Researcher: The surface in question combines strands, neighbouring loops and part of a helix on a DUF1659 domain-containing protein from Bacillales. The binder is a nanobody, and both chains are numbered sequentially, without antibody numbering.

The target is: MAQAVLTGSKLRLVFQVGMDEEGKPILKSKTFNNIKMESTTDQLFQAATAISSLTNGMLNNLERNDSSEILAE

The starting nanobody is: QVQLVEYGGGSVQAGGYLRLSCVASGSISSLAAMGWYRQAPGKERELVASINRYYLIKYADSVKGRFTISRDNAKNTVYLQMNSLKPEDTAVYYCAADGDPYDNRAYWGQGTQVTVSS

Predicted complex (target, then binder):
């Protein structure tokens, strides 16, 4: 029976860091590529909150991206 | 499309208080943050307070300790409680909302006048 094995996790934070002259939001992102695969969503949220407190930007979006290998058995 | 409607502006004496509300309607599921900006005559528009969908909050230094932003997700409404008002707070107050990265737009209300008399 085929199985999926998690091989990597990434955490992407997107910040609104200002407005341009026409009032459109300016977005910047930061991706952490080597997130521990056993990390919980609560742990990731707490980390993102802490990082947000160190910047003037406003956290706009927080995503976890997981990669998996599909194996026959 | 998102529509924002402000309520609660008006005139008060210095030291008084006002509470603004902003109701969001339309395609609101993609909104990442809501907040308040203000613009006094002859000045640039400035952020007053914002609260995101994670309940993280930012305030302008000039209003910290006097203004409080809060959010009621059930009503898609953001509030700004303004205490200890000063003549320097006189401005048009705009509700604003930011979309997520997949809706890369900002939405603005029509504005509501707040006037603080000395």
């Amino acid at each position: 029976m085929a199985q999926a094995v998690l091989t990597g996790s990434k955490l992407r934070l997107v910040f609104q860091v200002g407005m341009d002259e026409e009032g459109k939001p300016i977005l910047k992102s930061k991706t952490f590529n080597n997130i521990k695969m056993e990390s919980t969503t609560d742990q990731l949220f707490q980390a993102a909150t802490a990082i947000s407190s160190l910047t003037n930007g406003m956290l706009n979006n927080l995503e976890r991206n997981d990669s998996s290998e599909i194996l026959a058995e | 499309q998102v529509q924002l409607v402000e309520y609660g502006g008006g005139s008060v004496q210095a030291g008084g208080y006002l509470r603004l509300s902003c109701v969001a309607s339309g395609s609101i599921s993609s909104l990442a943050a809501m907040g308040w900006y203000r613009q006094a005559p002859g000045k640039e528009r400035e952020l007053v307070a914002s609260i995101n969908r994670y309940y993280l909050i930012k305030y302008a230094d000039s209003v910290k300790g006097r203004f409080t932003i809060s959010r009621d997700n059930a009503k898609n409404t953001v509030y700004l409680q303004m205490n200890s008002l000063k003549p320097e707070d006189t401005a048009v107050y705009y509700c604003a909302a930011d979309g997520d990265p997949y809706d890369n737009r900002a939405y603005w209300g029509q504005g509501t006048q707040v006037t603080v008399s000395s």

What does trial 1, K58N/P101S in CDR2 and CDR3, do?

Modeller: It gives a poorer predicted binder. All structures and changes in binding here are computed, not measured. The mutations remove a positive charge and a rigid proline, but neither design docks reliably, so contacts cannot explain the result.

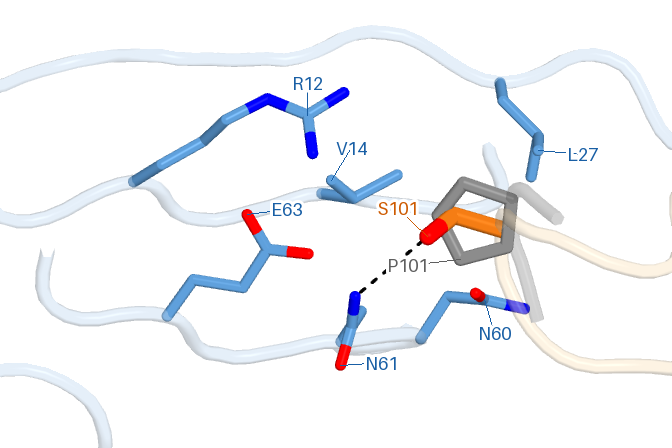
P101S near target V14, N60 and N61, with the old side chain gray, the new orange and target residues blue, as in every close-up. Dashes in these pictures mark polar contacts in a single prediction; some don't hold up in repeat predictions, and the text doesn't count them.

Researcher: Trial 2 makes R53V/L56I, both in CDR2.

Modeller: That is expected to reduce affinity. A long cation gives way to a small hydrophobic group and leucine to its isomer, with the binding position still uncertain.

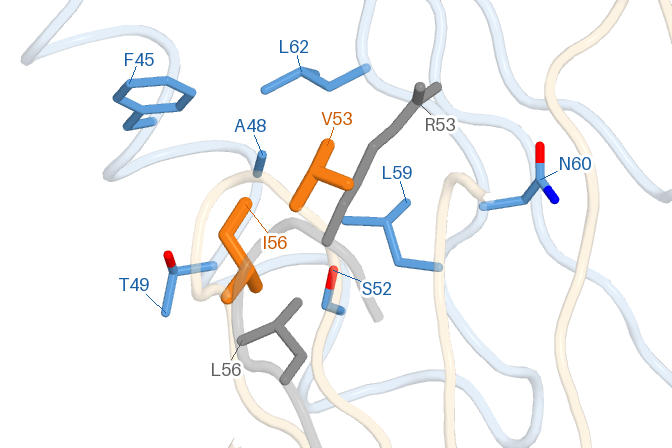
R53V/L56I near target F45, T49, L59 and N60.

Researcher: And trial 3, G99Q/Y102F in CDR3?

Modeller: Another poorer predicted binder. The loop loses a flexible glycine and a hydroxyl, and no dependable interface emerges.

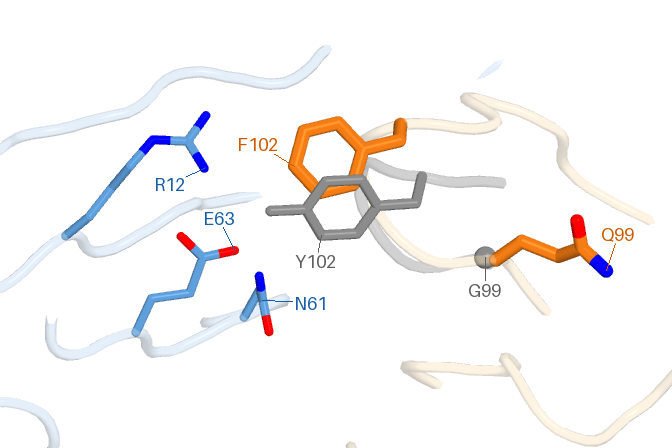
G99Q/Y102F near target R12, N61 and E63.

Researcher: Trial 4 spans CDR2 and CDR3 with S50D/P101Y/Y102S.

Modeller: It is expected to reduce affinity. It adds an acid and shifts an aromatic ring along CDR3, but the placement remains unresolved.

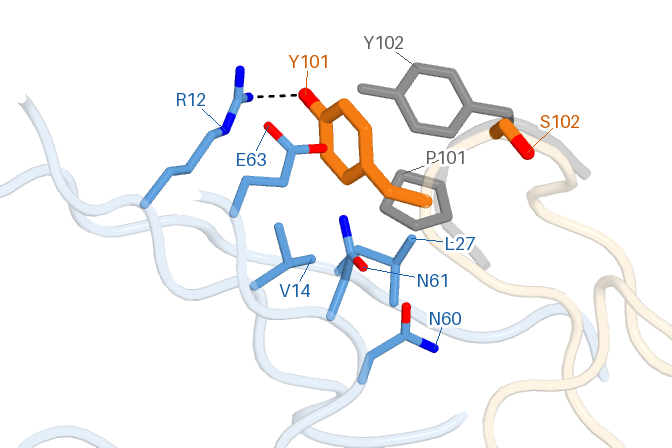
P101Y/Y102S near target V14, N60, N61 and E63.

Researcher: What about Y54M/I57D in CDR2, trial 5?

Modeller: The result is a poorer predicted binder. A ring becomes a flexible chain and a hydrophobic residue an acid, with no trustworthy contacts to show which matters.

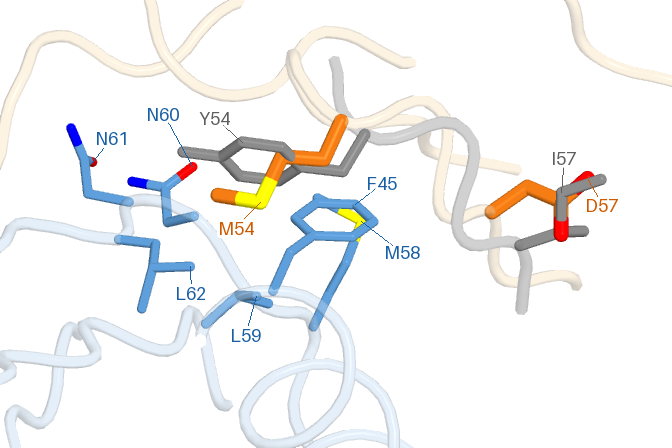
Y54M/I57D near target F45, M58 and L59.

Researcher: Trial 6 is S50A/K58I, also in CDR2.

Modeller: Affinity is expected to fall. Making both side chains nonpolar does not settle the nanobody on the target.

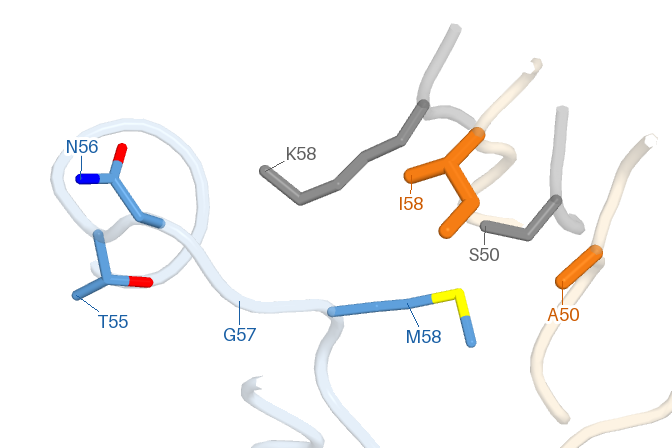
S50A/K58I near target T55, N56, G57 and M58.

Researcher: How does trial 7 fare, with I57L/G99K in CDR2 and CDR3?

Modeller: It is a poorer predicted binder. The isomer swap and added charge leave the docking uncertain, so the cause is unclear.

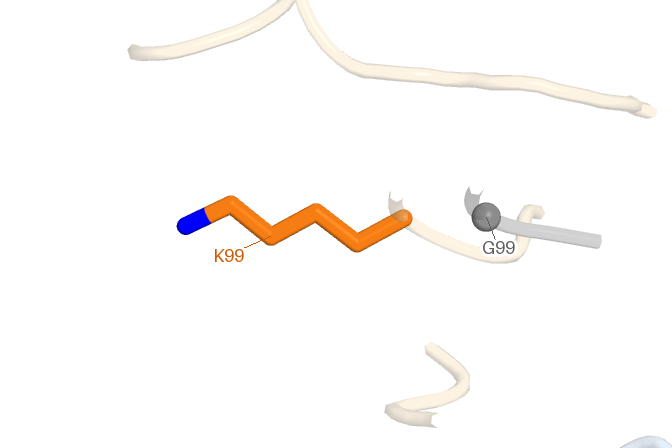
G99K, with no target residue close enough to draw.

Researcher: Trial 8 puts Y54F/L56T/I57V into CDR2.

Modeller: Trimming these side chains is expected to reduce affinity, again without a credible interface to interpret. The starting sequence is still the baseline.

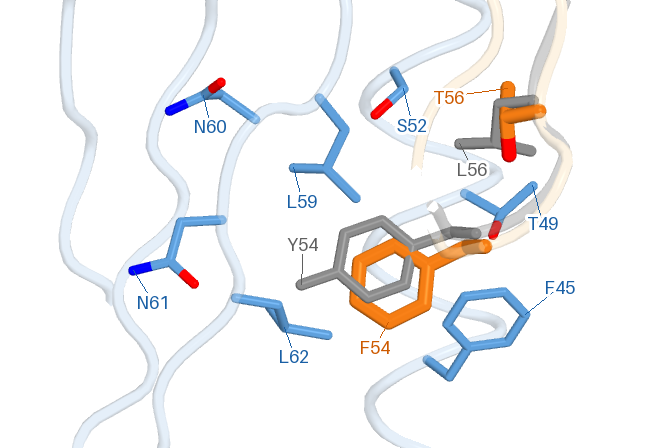
Y54F/L56T near target F45, T49, S52 and L59.

Researcher: And S50M/L56Q in CDR2, trial 9?

Modeller: This is a better predicted binder and becomes the baseline. The nanobody now docks confidently, with its M50 against target M58 and its Q56 just brushing target T49, S52, M58 and L59. Methionine plausibly supplies hydrophobic contact beyond serine's reach, though the mutations are not tested separately.

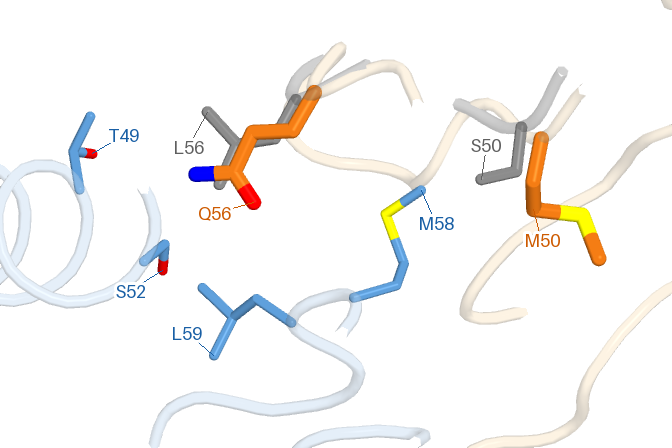
S50M/L56Q near target T49, S52, M58 and L59.

Researcher: Trial 10 makes G99A/Y102F/A106L in CDR3.

Modeller: It is a far poorer predicted binder and is dropped. In the baseline, the binder's G99 backbone hydrogen-bonds to target N60, its Y102 bonds to and rests on target E63, and its A106 lies against target M19 and P25. The variant loses its defined placement altogether. Phenylalanine lacks the hydroxyl and leucine may crowd alanine's spot, but neither can be singled out.

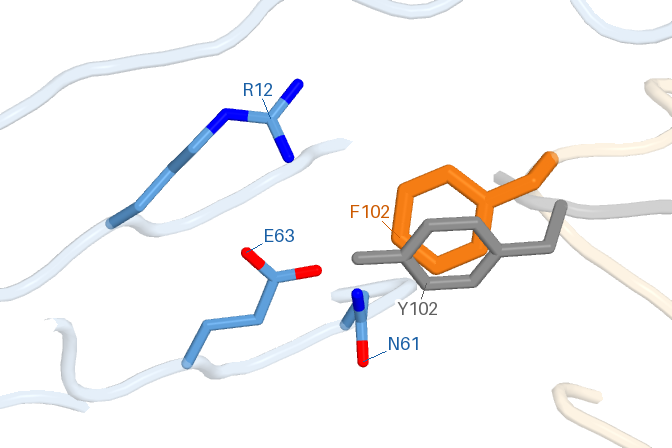
Y102F near target R12, N61 and E63.

Researcher: What happens in trial 11, Q56F/K58L in CDR2?

Modeller: Affinity is expected to drop sharply, so the baseline stays. The binder's Q56 has only glancing contacts, whereas its K58 hydrogen-bonds to the backbone of target N56. Leucine's side chain cannot do that, which may be why reliable docking disappears.

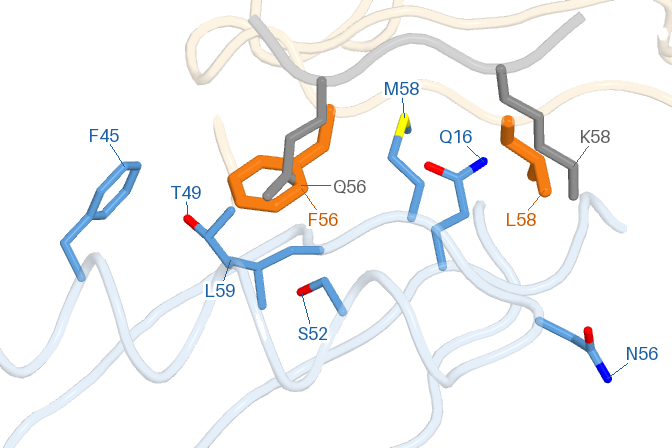
Q56F/K58L near target F45, T49, N56 and M58.

Researcher: Trial 12 pairs L31F in CDR1 with D98V in CDR3.

Modeller: The pair is expected to enhance affinity and is carried forward. Binder position 31 makes no consistent contact either way. At binder position 98, a hydrogen bond to target Q16 gives way to packing against Q16 and P25, while the binder's A106 leaves P25. A small nonpolar group may suit this patch better than an acid, although L31F could contribute indirectly.

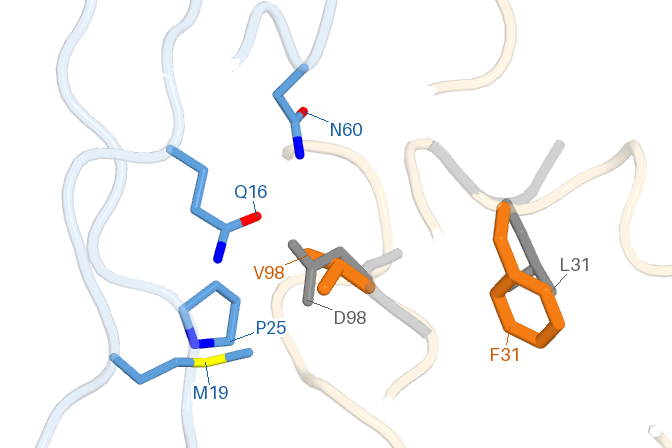
L31F/D98V near target Q16, M19, P25 and N60.

Researcher: What of trial 13, Q56F/R105M in CDR2 and CDR3?

Modeller: It yields a poorer predicted binder and is set aside. The binder's Q56 hydrogen-bonds to target T49 in this baseline, and phenylalanine trades that for packing against target F45, T49, S52 and L59. Binder position 105 only grazes target P25 either way, so the lost bond or lost charge may outweigh the packing. Docking survives Q56F here, which casts suspicion on K58L in trial 11.

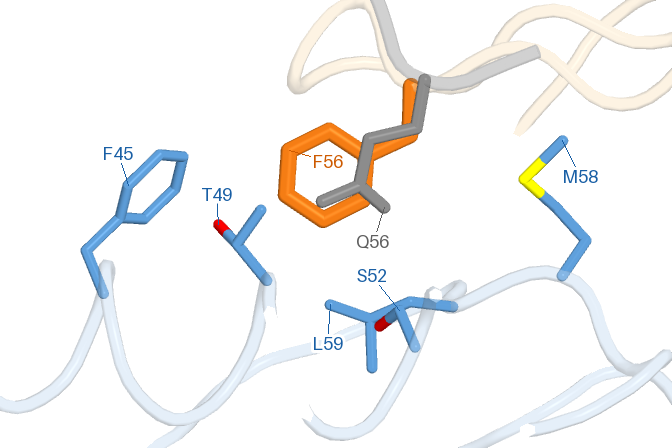
Q56F near target F45, T49, S52 and L59.

Researcher: Trial 14 is A33I/R105K, in CDR1 and CDR3.

Modeller: A better predicted binder results, and it becomes the baseline. The binder's A33 makes no lasting contact, but isoleucine reaches target Q16, M58 and N60, while its K105 skims target P25 as arginine does. Filling space at position 33 is the likelier explanation. The gain comes although the binder's R53 loses a hydrogen bond to target N60's backbone and its Y102 no longer rests on target E63.

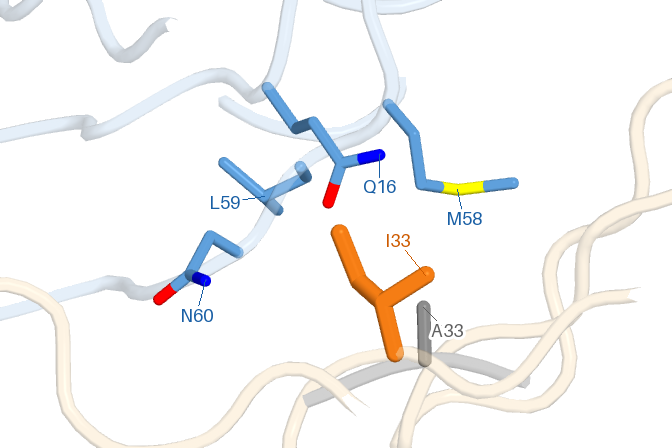
A33I near target Q16, M58 and N60.

Researcher: And trial 15, G99T/D100R/Y102W in CDR3?

Modeller: These are expected to enhance affinity, and all are kept. The binder's T99 preserves the backbone hydrogen bond to target N60. Its positions 100 and 102 go from no stable contact to light touches, R100 on target N60 and N61, W102 on N61 and E63. The binder's unchanged P101 now packs against N60, so the loop may sit more snugly. Replacing an acid with a base near target E63 could also help.

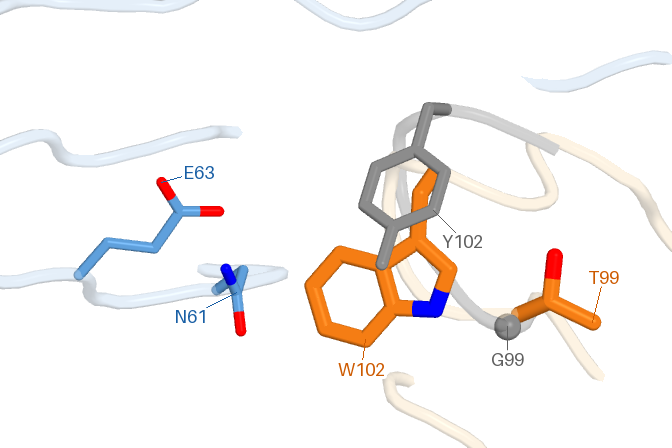
G99T/Y102W near target N61 and E63.

Researcher: Trial 16 makes K58R/V98L, in CDR2 and CDR3.

Modeller: That design is a poorer predicted binder and is not kept. The binder's R58 retains lysine's hydrogen bonds to the backbone of target T55 and G57 and adds one to that of S52, but stops packing against N56 and G57. Its L98 extends from target P25 to Q16 and M19, and its N104 and A106 pick up target L27 and P25, respectively. However, framework Y37 loses its hydrogen bond to target Q16. The larger side chains may disturb an existing fit despite their new contacts.

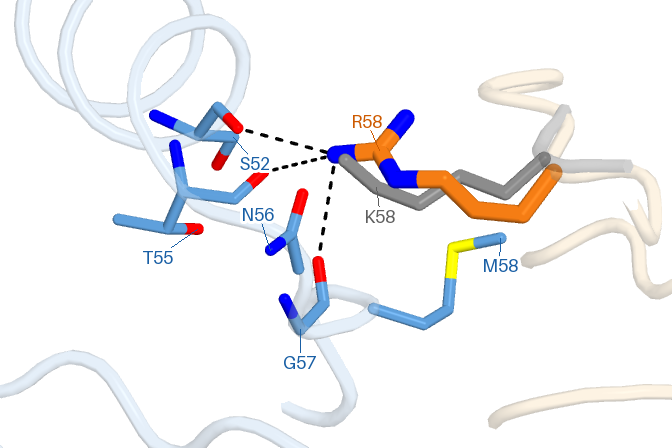
K58R near target S52, T55, N56, G57 and M58.

Researcher: What about Q56H/R100Y in CDR2 and CDR3, trial 17?

Modeller: It is expected to reduce affinity, so the baseline stands. The binder's H56 presses on target T49 and M58, which glutamine only brushes, and its A106 gains contact with target P25. Its Y100 grazes target N60 and N61 as arginine does, but its K58 loses the bond to target G57's backbone. That loss or the missing charge may be responsible.

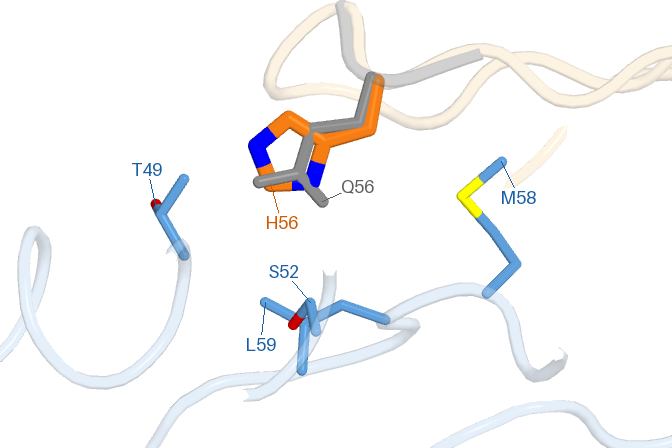
Q56H near target T49, S52, M58 and L59.

Researcher: Which design is best overall?

Modeller: The one from trial 15, carrying L31F/A33I/S50M/L56Q/D98V/G99T/D100R/Y102W/R105K. It is a far better predicted binder than the start, with a confidently modelled interface.

Its sequence is: QVQLVEYGGGSVQAGGYLRLSCVASGSISSFAIMGWYRQAPGKERELVAMINRYYQIKYADSVKGRFTISRDNAKNTVYLQMNSLKPEDTAVYYCAAVTRPWDNKAYWGQGTQVTVSS

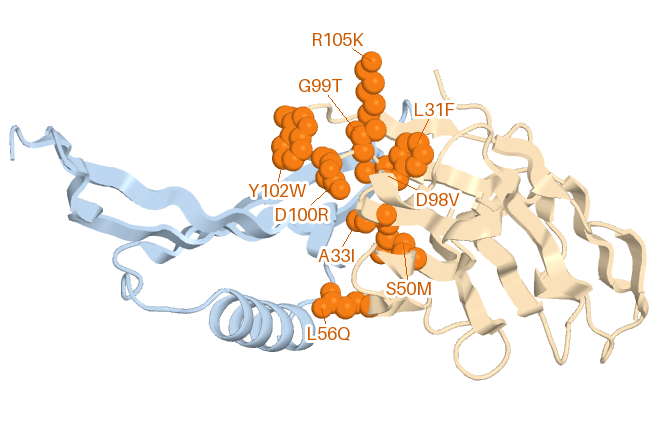
The final complex, with the target pale blue, the binder pale orange and side chains that differ from the start as orange spheres.

Researcher: So what does this target want from a binder?

Modeller: The predictions favor hydrophobic side chains at binder positions 33 and 50, around target M58, and a compact nonpolar one at 98, against target P25. They also favor lysine at binder position 58, bonding to the backbone of the target's T55 to G57 loop, and a CDR3 that meets target N60 through the backbone at 99 and proline at 101.

Unchanged residues complete the interface. The binder's N52 contacts target M58 and L59, its Y54 covers F45 and L59, and its A32 and A106 sit against N60 and M19, respectively. Framework Y37, R45 and W108 hydrogen-bond to target Q16 and the backbones of D20 and G23, in that order.

Since the mutations always come in groups, the cautions are inferences. The predictions argue against replacing the binder's K58, putting rings at its position 56, or enlarging its V98 or A106 to leucine, and against extra packing that costs the hydrogen bonds of its K58 or Y37.